# Designing a minibinder against a bacterial plasmid stabilization protein

The surface this binder covers has a strand edge at its center, with a helical face on one side and a patch of strands and loops on the other. The target is a bacterial plasmid stabilization protein, and the binder is an 86-residue miniprotein.

Target sequence: MKYVLHPDAAEEHRRQVTYYEAKQPGLGKRYHAEFRKSVHDACDKLVQYQIVYPPNIRRITFKIFKFDLIYREVDGVIQVLAVANHSRRPGYWLQRL

Starting binder sequence: GIYFMLDDERTGRVYIVEVLRVERLGPDRRRLEFRFTSLRGESFVRTVEVRLGVPPDATKEQFARVLLDSEELFRKLKAEARAHAQ

Computed backbone of the complex, before any changes:
């Protein structure tokens, strides 16, 4: 299965990668690797992840970085709605529907 | 627009790619304009022509699926990104 990003999700992820890379060389790359893992897991659907907003918005929590991948499936495509820092208001991405 | 990540494992480069424009050239041919944005925020625009079998009544999601499944498209996108980086 393939995925797309909401434009706000794409930009917030890009900015976060840049922020981490500026803090320490290679840190943004490790953060991006967790994003890639989470999207892969959303797309392969071997694990049924928690629904956080009915009927079909789910989250995958990153292992090391304090972020969640917020996503849904529409017509066989995963839509990434957010790469949500745990410090942000829960549900801020609802405006992206 | 349609946004996706382009991870080029050969070069280690990563881009956010946005579909800017879609032009139909024939039943199965499209000219597509893309914005590539590096993770550092540098962006550039490229146009490619590809063969895409899009149903005439495709939804945005169905079109995205056809586009994202195109090996020809991804090969051409990586080639454009590599040429830009020279």
């Amino acid at each position: 299965m393939k995925y797309v990003l909401h434009p706000d999700a794409a930009e917030e992820h890009r900015r976060q990668v840049t922020y981490y890379e500026a803090k320490q060389p290679g840190l943004g790359k490790r953060y991006h690797a967790e994003f890639r893992k989470s999207v892969h897991d959303a797309c392969d659907k071997l694990v049924q992840y928690q629904i956080v907003y009915p009927p079909n918005i789910r989250r995958i929590t990153f292992k090391i970085f304090k972020f969640d991948l917020i996503y849904r499936e529409v017509d066989g495509v995963i839509q990434v709605l957010a790469v949500a820092n745990h410090s942000r208001r829960p549900g801020y991405w609802l405006q992206r529907l | 627009g349609i946004y996706f990540m382009l991870d080029d494992e050969r070069t280690g480069r990563v881009y956010i790619v946005e579909v800017l424009r879609v032009e139909r050239l024939g039943p199965d041919r499209r000219r597509l304009e893309f914005r590539f944005t590096s993770l550092r925020g540098e962006s550039f625009v490229r146009t490619v022509e590809v063969r895409l079998g899009v149903p005439p009544d495709a939804t945005k999601e169905q079109f995205a699926r056809v586009l994202l499944d195109s090996e020809e498209l991804f090969r051409k996108l990586k080639a454009e990104a590599r040429a830009h980086a020279q």

Every structure and outcome here comes from computational prediction rather than measurement.

At the start, the binder's first strand pairs with the target's backbone at L5. The binder's strands and loops reach the target's helices around R14, T18, H32 and R36, while its first helix lies over target K2 and V74 to V77. Each candidate mutates the binder and is compared with the baseline, the best design so far.

## 1. E9N

With E9N, computed binding goes down. Binder E9, in a loop, forms a salt bridge with target R36, whereas the shorter, neutral asparagine only grazes it. Binder L39 gains contact with target H32, but this apparently does not make up for the lost charge pair.

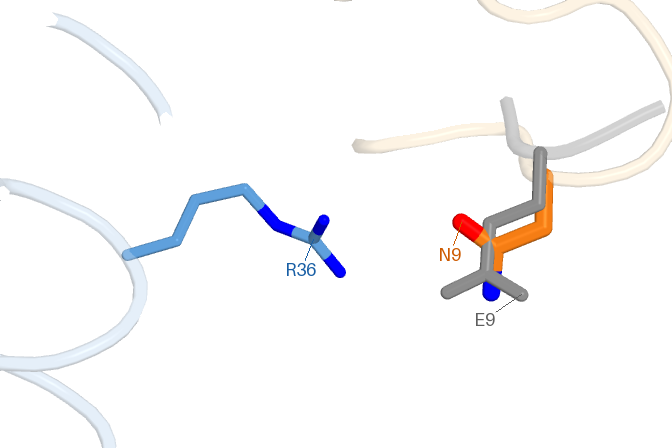
E9N beside target R36, with the old side chain in gray, the new one in orange and target residues in blue. Throughout, dashed lines are the polar contacts of just the one model drawn; the description keeps to bonds found in a majority of the models.

## 2. R65F

R65F ranks about level with the baseline, which stays. In the binder's first helix, R65 rests against target V77. Phenylalanine keeps that contact and also reaches target K2 and G76, while binder D69 gains a salt bridge with K2. More contacts do not necessarily bring a predicted advantage.

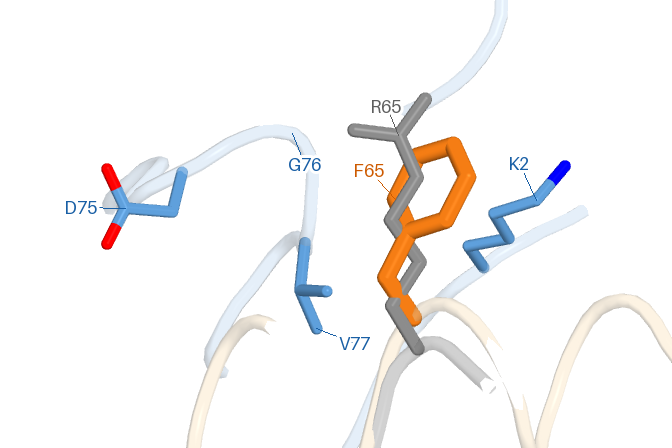
R65F with target K2, D75, G76 and V77.

## 3. Y3F/M5I/L68D

The predicted effect of Y3F/M5I/L68D is strongly negative, and the binder cannot be placed reliably. In the baseline, binder Y3 pairs with the backbone of target L5, binder M5 lies against target Y3, L5 and F35, and binder L68 meets target K2. Reshaping the central strand or putting a charge in place of leucine could be responsible, but the effects cannot be separated.

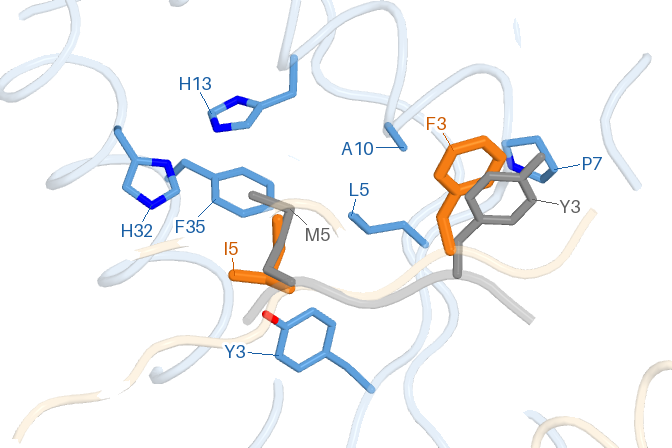
M5I and Y3F with target Y3, L5, P7, H32 and F35.

## 4. M5Q

M5Q ranks far worse, leaving no trustworthy model of the complex. Glutamine is similar to methionine in length but ends in a polar amide. This mutation stands alone, so it suggests that the site formed by target Y3, L5 and F35 needs a nonpolar partner.

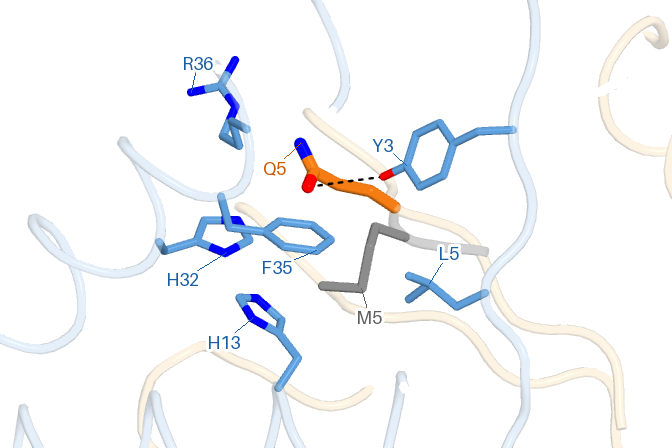
M5Q among target Y3, L5, H32 and F35.

## 5. A64K

A64K lowers computed binding. Binder A64, in the first helix, only brushes target V4. Lysine finds no stable partner, and binder E61 loses its contact with target V74. A long, charged side chain may disturb how this helix sits.

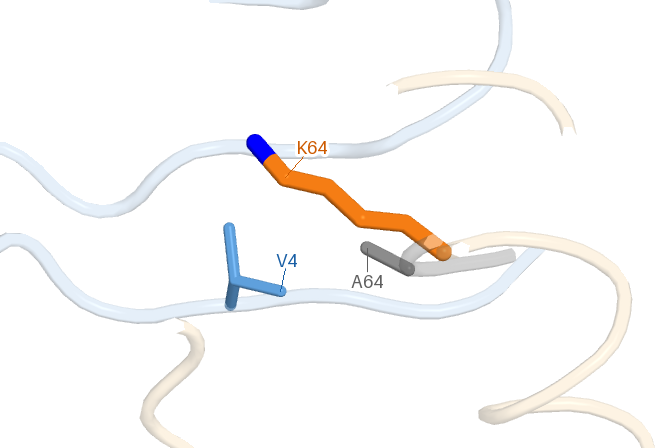
A64K near target V4.

## 6. L39I

For L39I, the predicted effect is neutral, and leucine stays. This binder loop residue touches target V17 and hydrogen-bonds through the backbone to target T18. Isoleucine preserves both and adds a backbone bond to target R14, so either nonpolar isomer seems to fit.

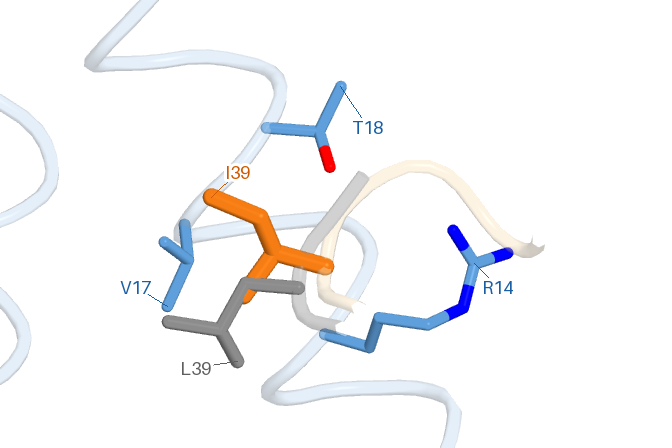
L39I with target R14, V17 and T18.

## 7. F4Y/E9N/E61N

Computed binding falls sharply with F4Y/E9N/E61N. Binder position 4 skims target Y3 and L5 as either residue, and N9 again gives up the salt bridge to target R36. Binder N61 replaces a like-charge encounter with target D75 by a hydrogen bond, but loses contact with target V74. The drop exceeds that of E9N alone, suggesting a further cost from one or both of the other mutations.

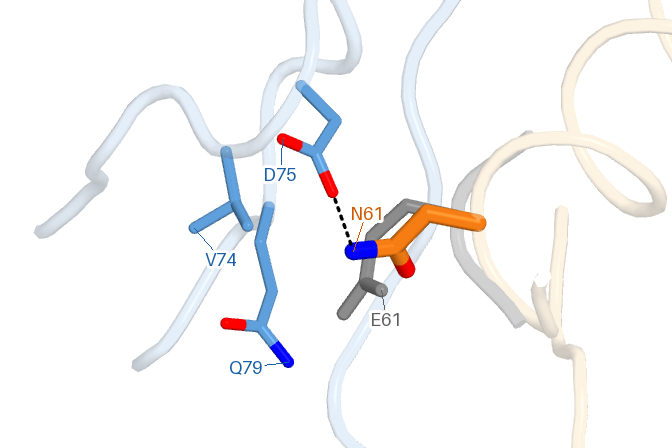
E61N with target V74, D75 and Q79.

## 8. D69Q

D69Q leaves computed binding essentially unchanged and is not kept. Both side chains lie against target K2 from the binder's first helix, while elsewhere binder D7 loses some contact with target R36. A negative charge at position 69 appears dispensable.

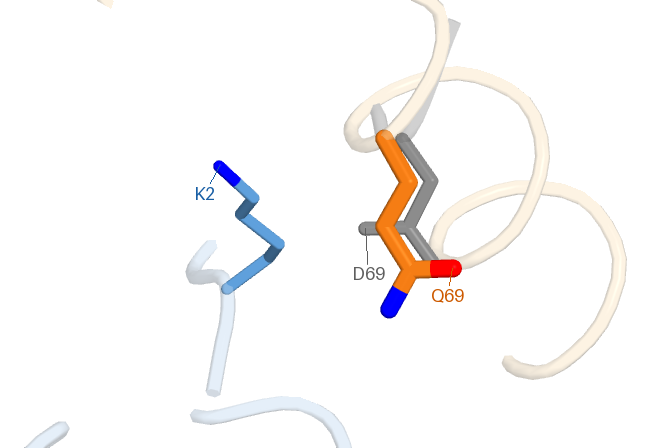
D69Q beside target K2.

## 9. D7S/L39D/T59V

D7S/L39D/T59V ranks far lower, with no dependable binding position. Serine cannot reproduce the salt bridge from binder D7 to target R36, and aspartate puts a charge where binder L39 meets nonpolar target V17. Binder T59 has only slight contact with target D75. The first two mutations are plausible causes, though neither is isolated.

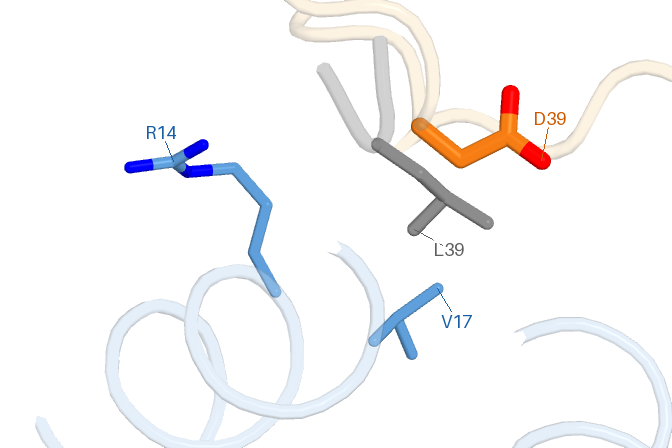
L39D laid onto the earlier design's pose, with target R14 and V17.

## 10. T59S

The ranking holds steady with T59S, and the baseline remains. Threonine and serine both sit in a binder loop just within reach of target D75. The methyl group that distinguishes them seems to contribute little.

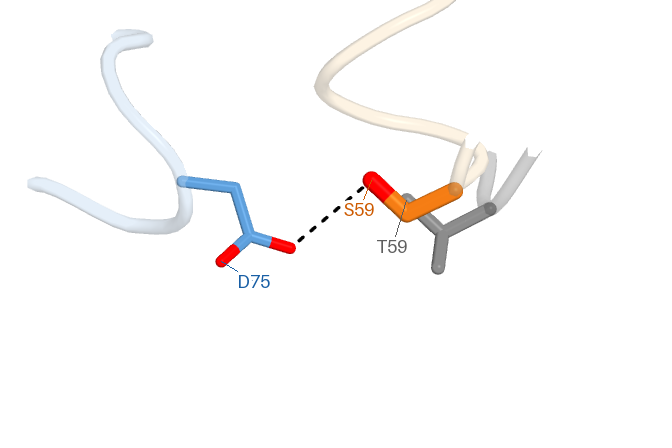
T59S near target D75.

## 11. F74E

F74E ranks higher and becomes the baseline. The position is in the binder's second helix, and neither phenylalanine nor glutamate makes lasting contact with the target. The contacts do not explain the gain, which might arise indirectly through the binder's fold or overall charge.

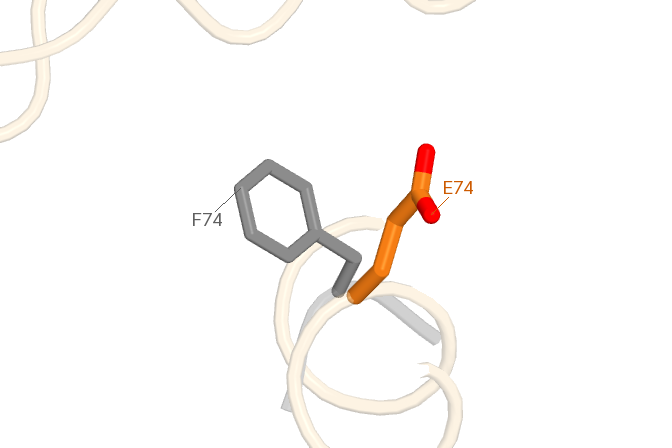
F74E, with no target residue close enough to be drawn.

## 12. Y3F/D7N/L68H

With Y3F/D7N/L68H, computed binding drops steeply and the placement of the binder becomes uncertain. D7N removes the charge that pairs with target R36, Y3F removes a hydroxyl from the residue lying over target L5 and P7, and L68H brings a polar ring toward target K2. Candidate 3 also mutates binder positions 3 and 68, but neither candidate singles out a cause.

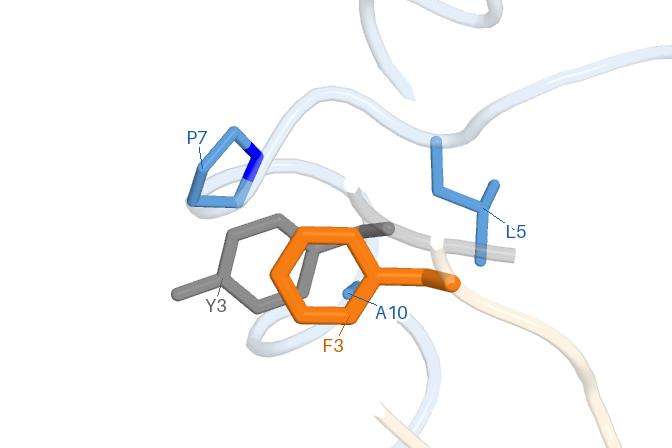
Y3F with target L5, P7 and A10.

## 13. R65G

The predicted effect of R65G is negative. Glycine gives up most of the contact with target V77, although binder L39 gains a backbone bond to target R14. Since phenylalanine is tolerated here, the likely need is for a side chain that covers V77 rather than for a positive charge. Glycine may also loosen the helix.

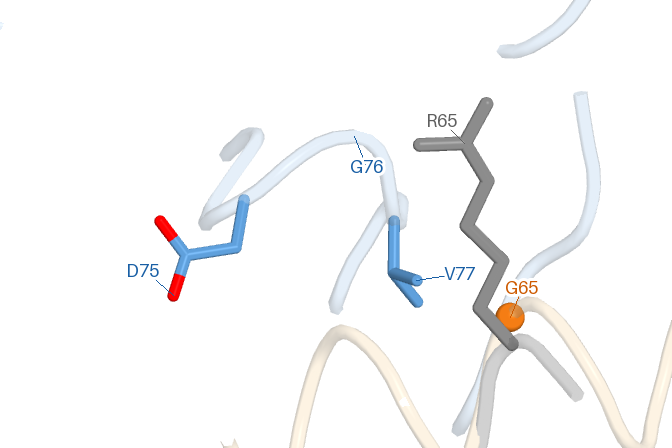
R65G with target D75, G76 and V77.

## 14. E61F

E61F raises computed binding and joins F74E in the baseline. Binder E61 touches target V74 and D75, placing one negative charge beside another. Phenylalanine keeps both neighbors and extends to target V4 and Q79. The gain probably reflects relief of the repulsion, burial of the valines under the ring, or both.

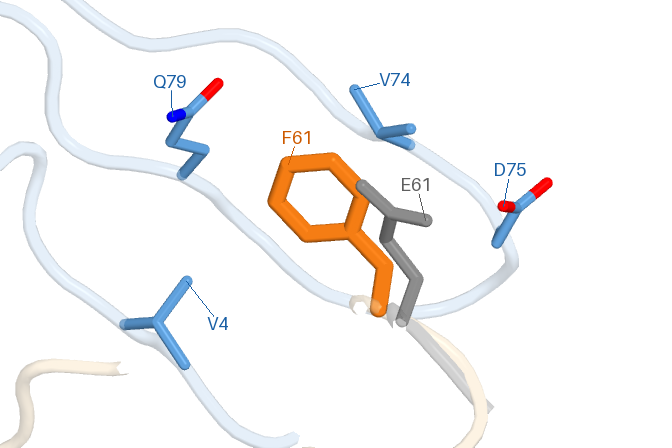
E61F with target V4, V74, D75 and Q79.

## 15. R40K/R65Q/D69F

R40K/R65Q/D69F ranks much worse. Binder K40 stays at the fringe of target R14 and T18, as arginine does, and binder Q65 still meets target V77. Binder F69 sits more closely against target K2 than aspartate. These modest contact changes do not account for so large a loss.

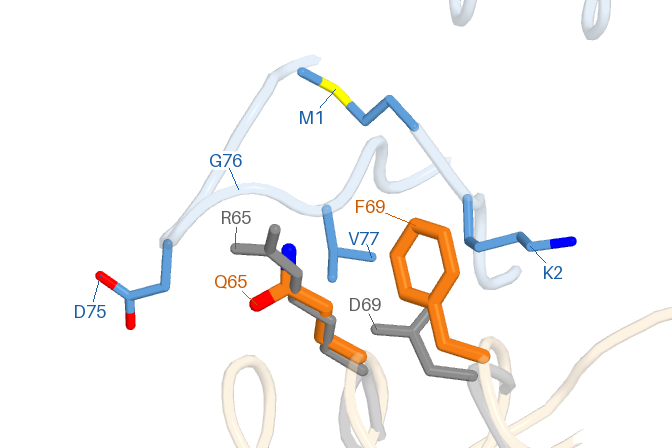
R65Q and D69F with target M1, K2, D75, G76 and V77.

## 16. Y3V/D7E/R40S

Y3V/D7E/R40S ranks better, and all three mutations enter the baseline. Binder V3 retains the backbone pairing with target L5 and the contacts with L5 and P7, so an aromatic ring is not required. Binder E7 keeps the salt bridge to target R36 and makes a hydrogen bond to target H32, which D7 has at the start but lacks in the preceding baseline.

Binder S40 remains peripheral to target R14 and T18, while removing a positive charge near that arginine. Valine's preference for strands, glutamate's reach and reduced repulsion could each help, but none can be credited individually.

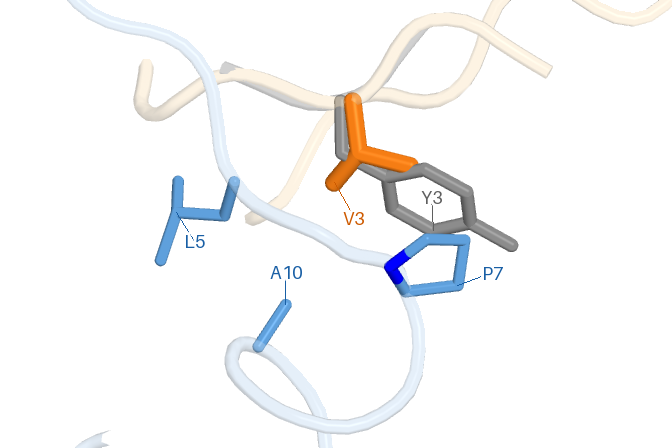
Y3V with target L5, P7 and A10.

## 17. V14P

V14P has no clear predicted effect and is set aside. Proline in the binder's second strand touches target H32 just as valine does. Binder E7 gains contact with target R36, while binder M5 loses contact with target L5 and F35. These shifts may offset each other.

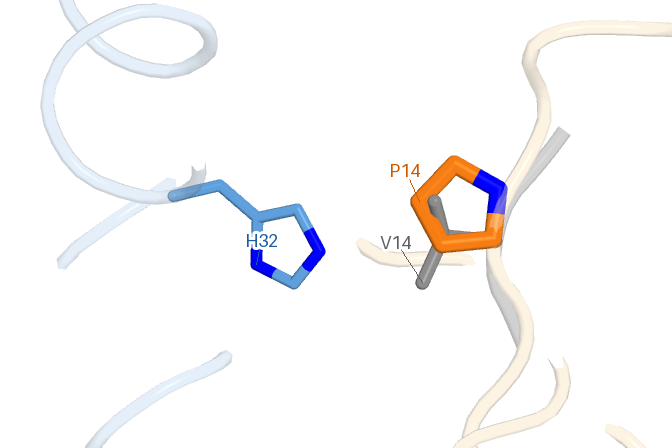
V14P beside target H32.

## 18. F61A/R65F/D69Y

Computed binding goes down with F61A/R65F/D69Y. Binder A61 retains target D75 but loses V4, V74 and Q79, and binder Q62 loses contact with D75. Binder F65 still covers target V77, Y69 hydrogen-bonds to the backbone of target K2, and L68 gains contact with target V4 and V77. Losing the ring at position 61 is a likely cause, though the mutations are not separated.

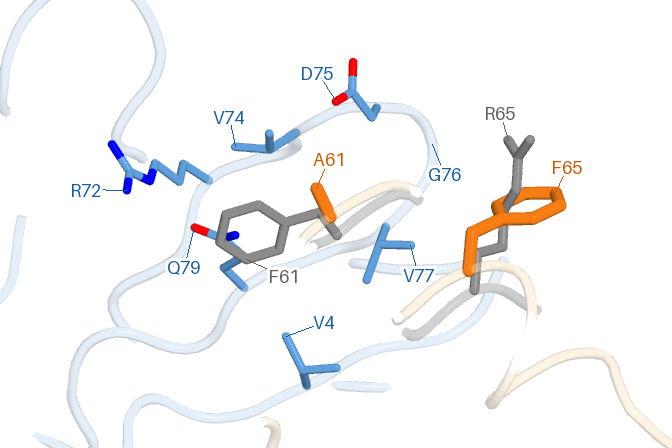
F61A and R65F with target V4, V74, D75, V77 and Q79.

## 19. F61Y

F61Y ranks on a par with the baseline, so phenylalanine stays. Tyrosine covers the same target residues, V4, V74, D75 and Q79, and adds a hydrogen bond to Q79. Binder M5 and E7 gain contacts with the target's helices, while binder Q62 loses target D75. The shared ring appears to matter more than the hydroxyl.

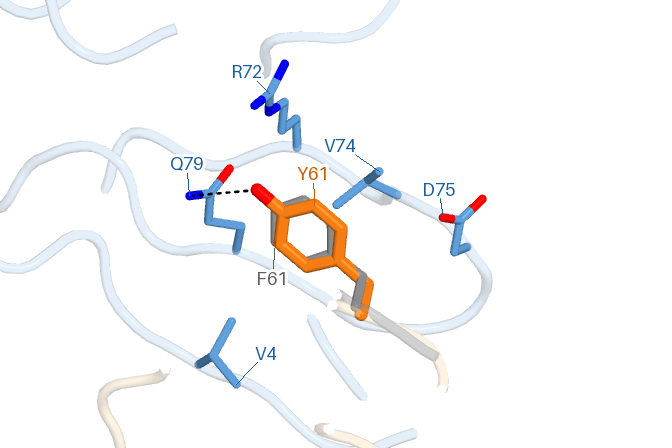
F61Y with target V4, R72, V74, D75 and Q79.

## The final design

The best design is candidate 16, carrying Y3V/D7E/R40S/E61F/F74E. It ranks far better than the starting binder, and its interface is predicted with confidence.

Final binder sequence: GIVFMLEDERTGRVYIVEVLRVERLGPDRRRLEFRFTSLSGESFVRTVEVRLGVPPDATKFQFARVLLDSEELERKLKAEARAHAQ

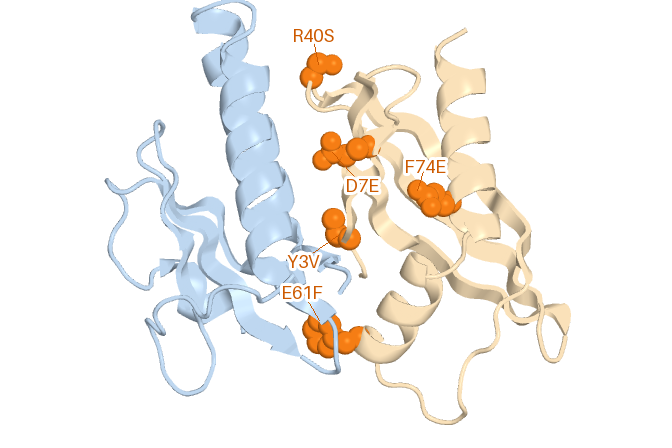
The final complex, with the target in pale blue, the binder in pale orange and side chains that differ from the start as orange spheres.

## What this target wants from a binder

At the center, the predictions favor a binder strand paired with target L5. Valine serves at binder position 3, and methionine at position 5 supplies a nonpolar side chain against target L5, H32 and F35. Toward the target's helices, they favor acidic residues at binder positions 7 and 9 near target R36, with leucine or isoleucine at position 39 against target V17.

On the other side, they favor phenylalanine or tyrosine at binder position 61 over target V4, V74, D75 and Q79, and a substantial side chain, such as arginine or phenylalanine, at position 65 over target V77. Away from the interface, glutamate is preferred to phenylalanine at binder position 74, for reasons the contacts leave open.

The predictions argue against polar glutamine at binder position 5, neutral asparagine at 9, an acid at 61 beside target D75, lysine at 64 and glycine at 65. Replacing binder L68 with a polar residue also calls for caution, although that evidence comes only from combined mutations.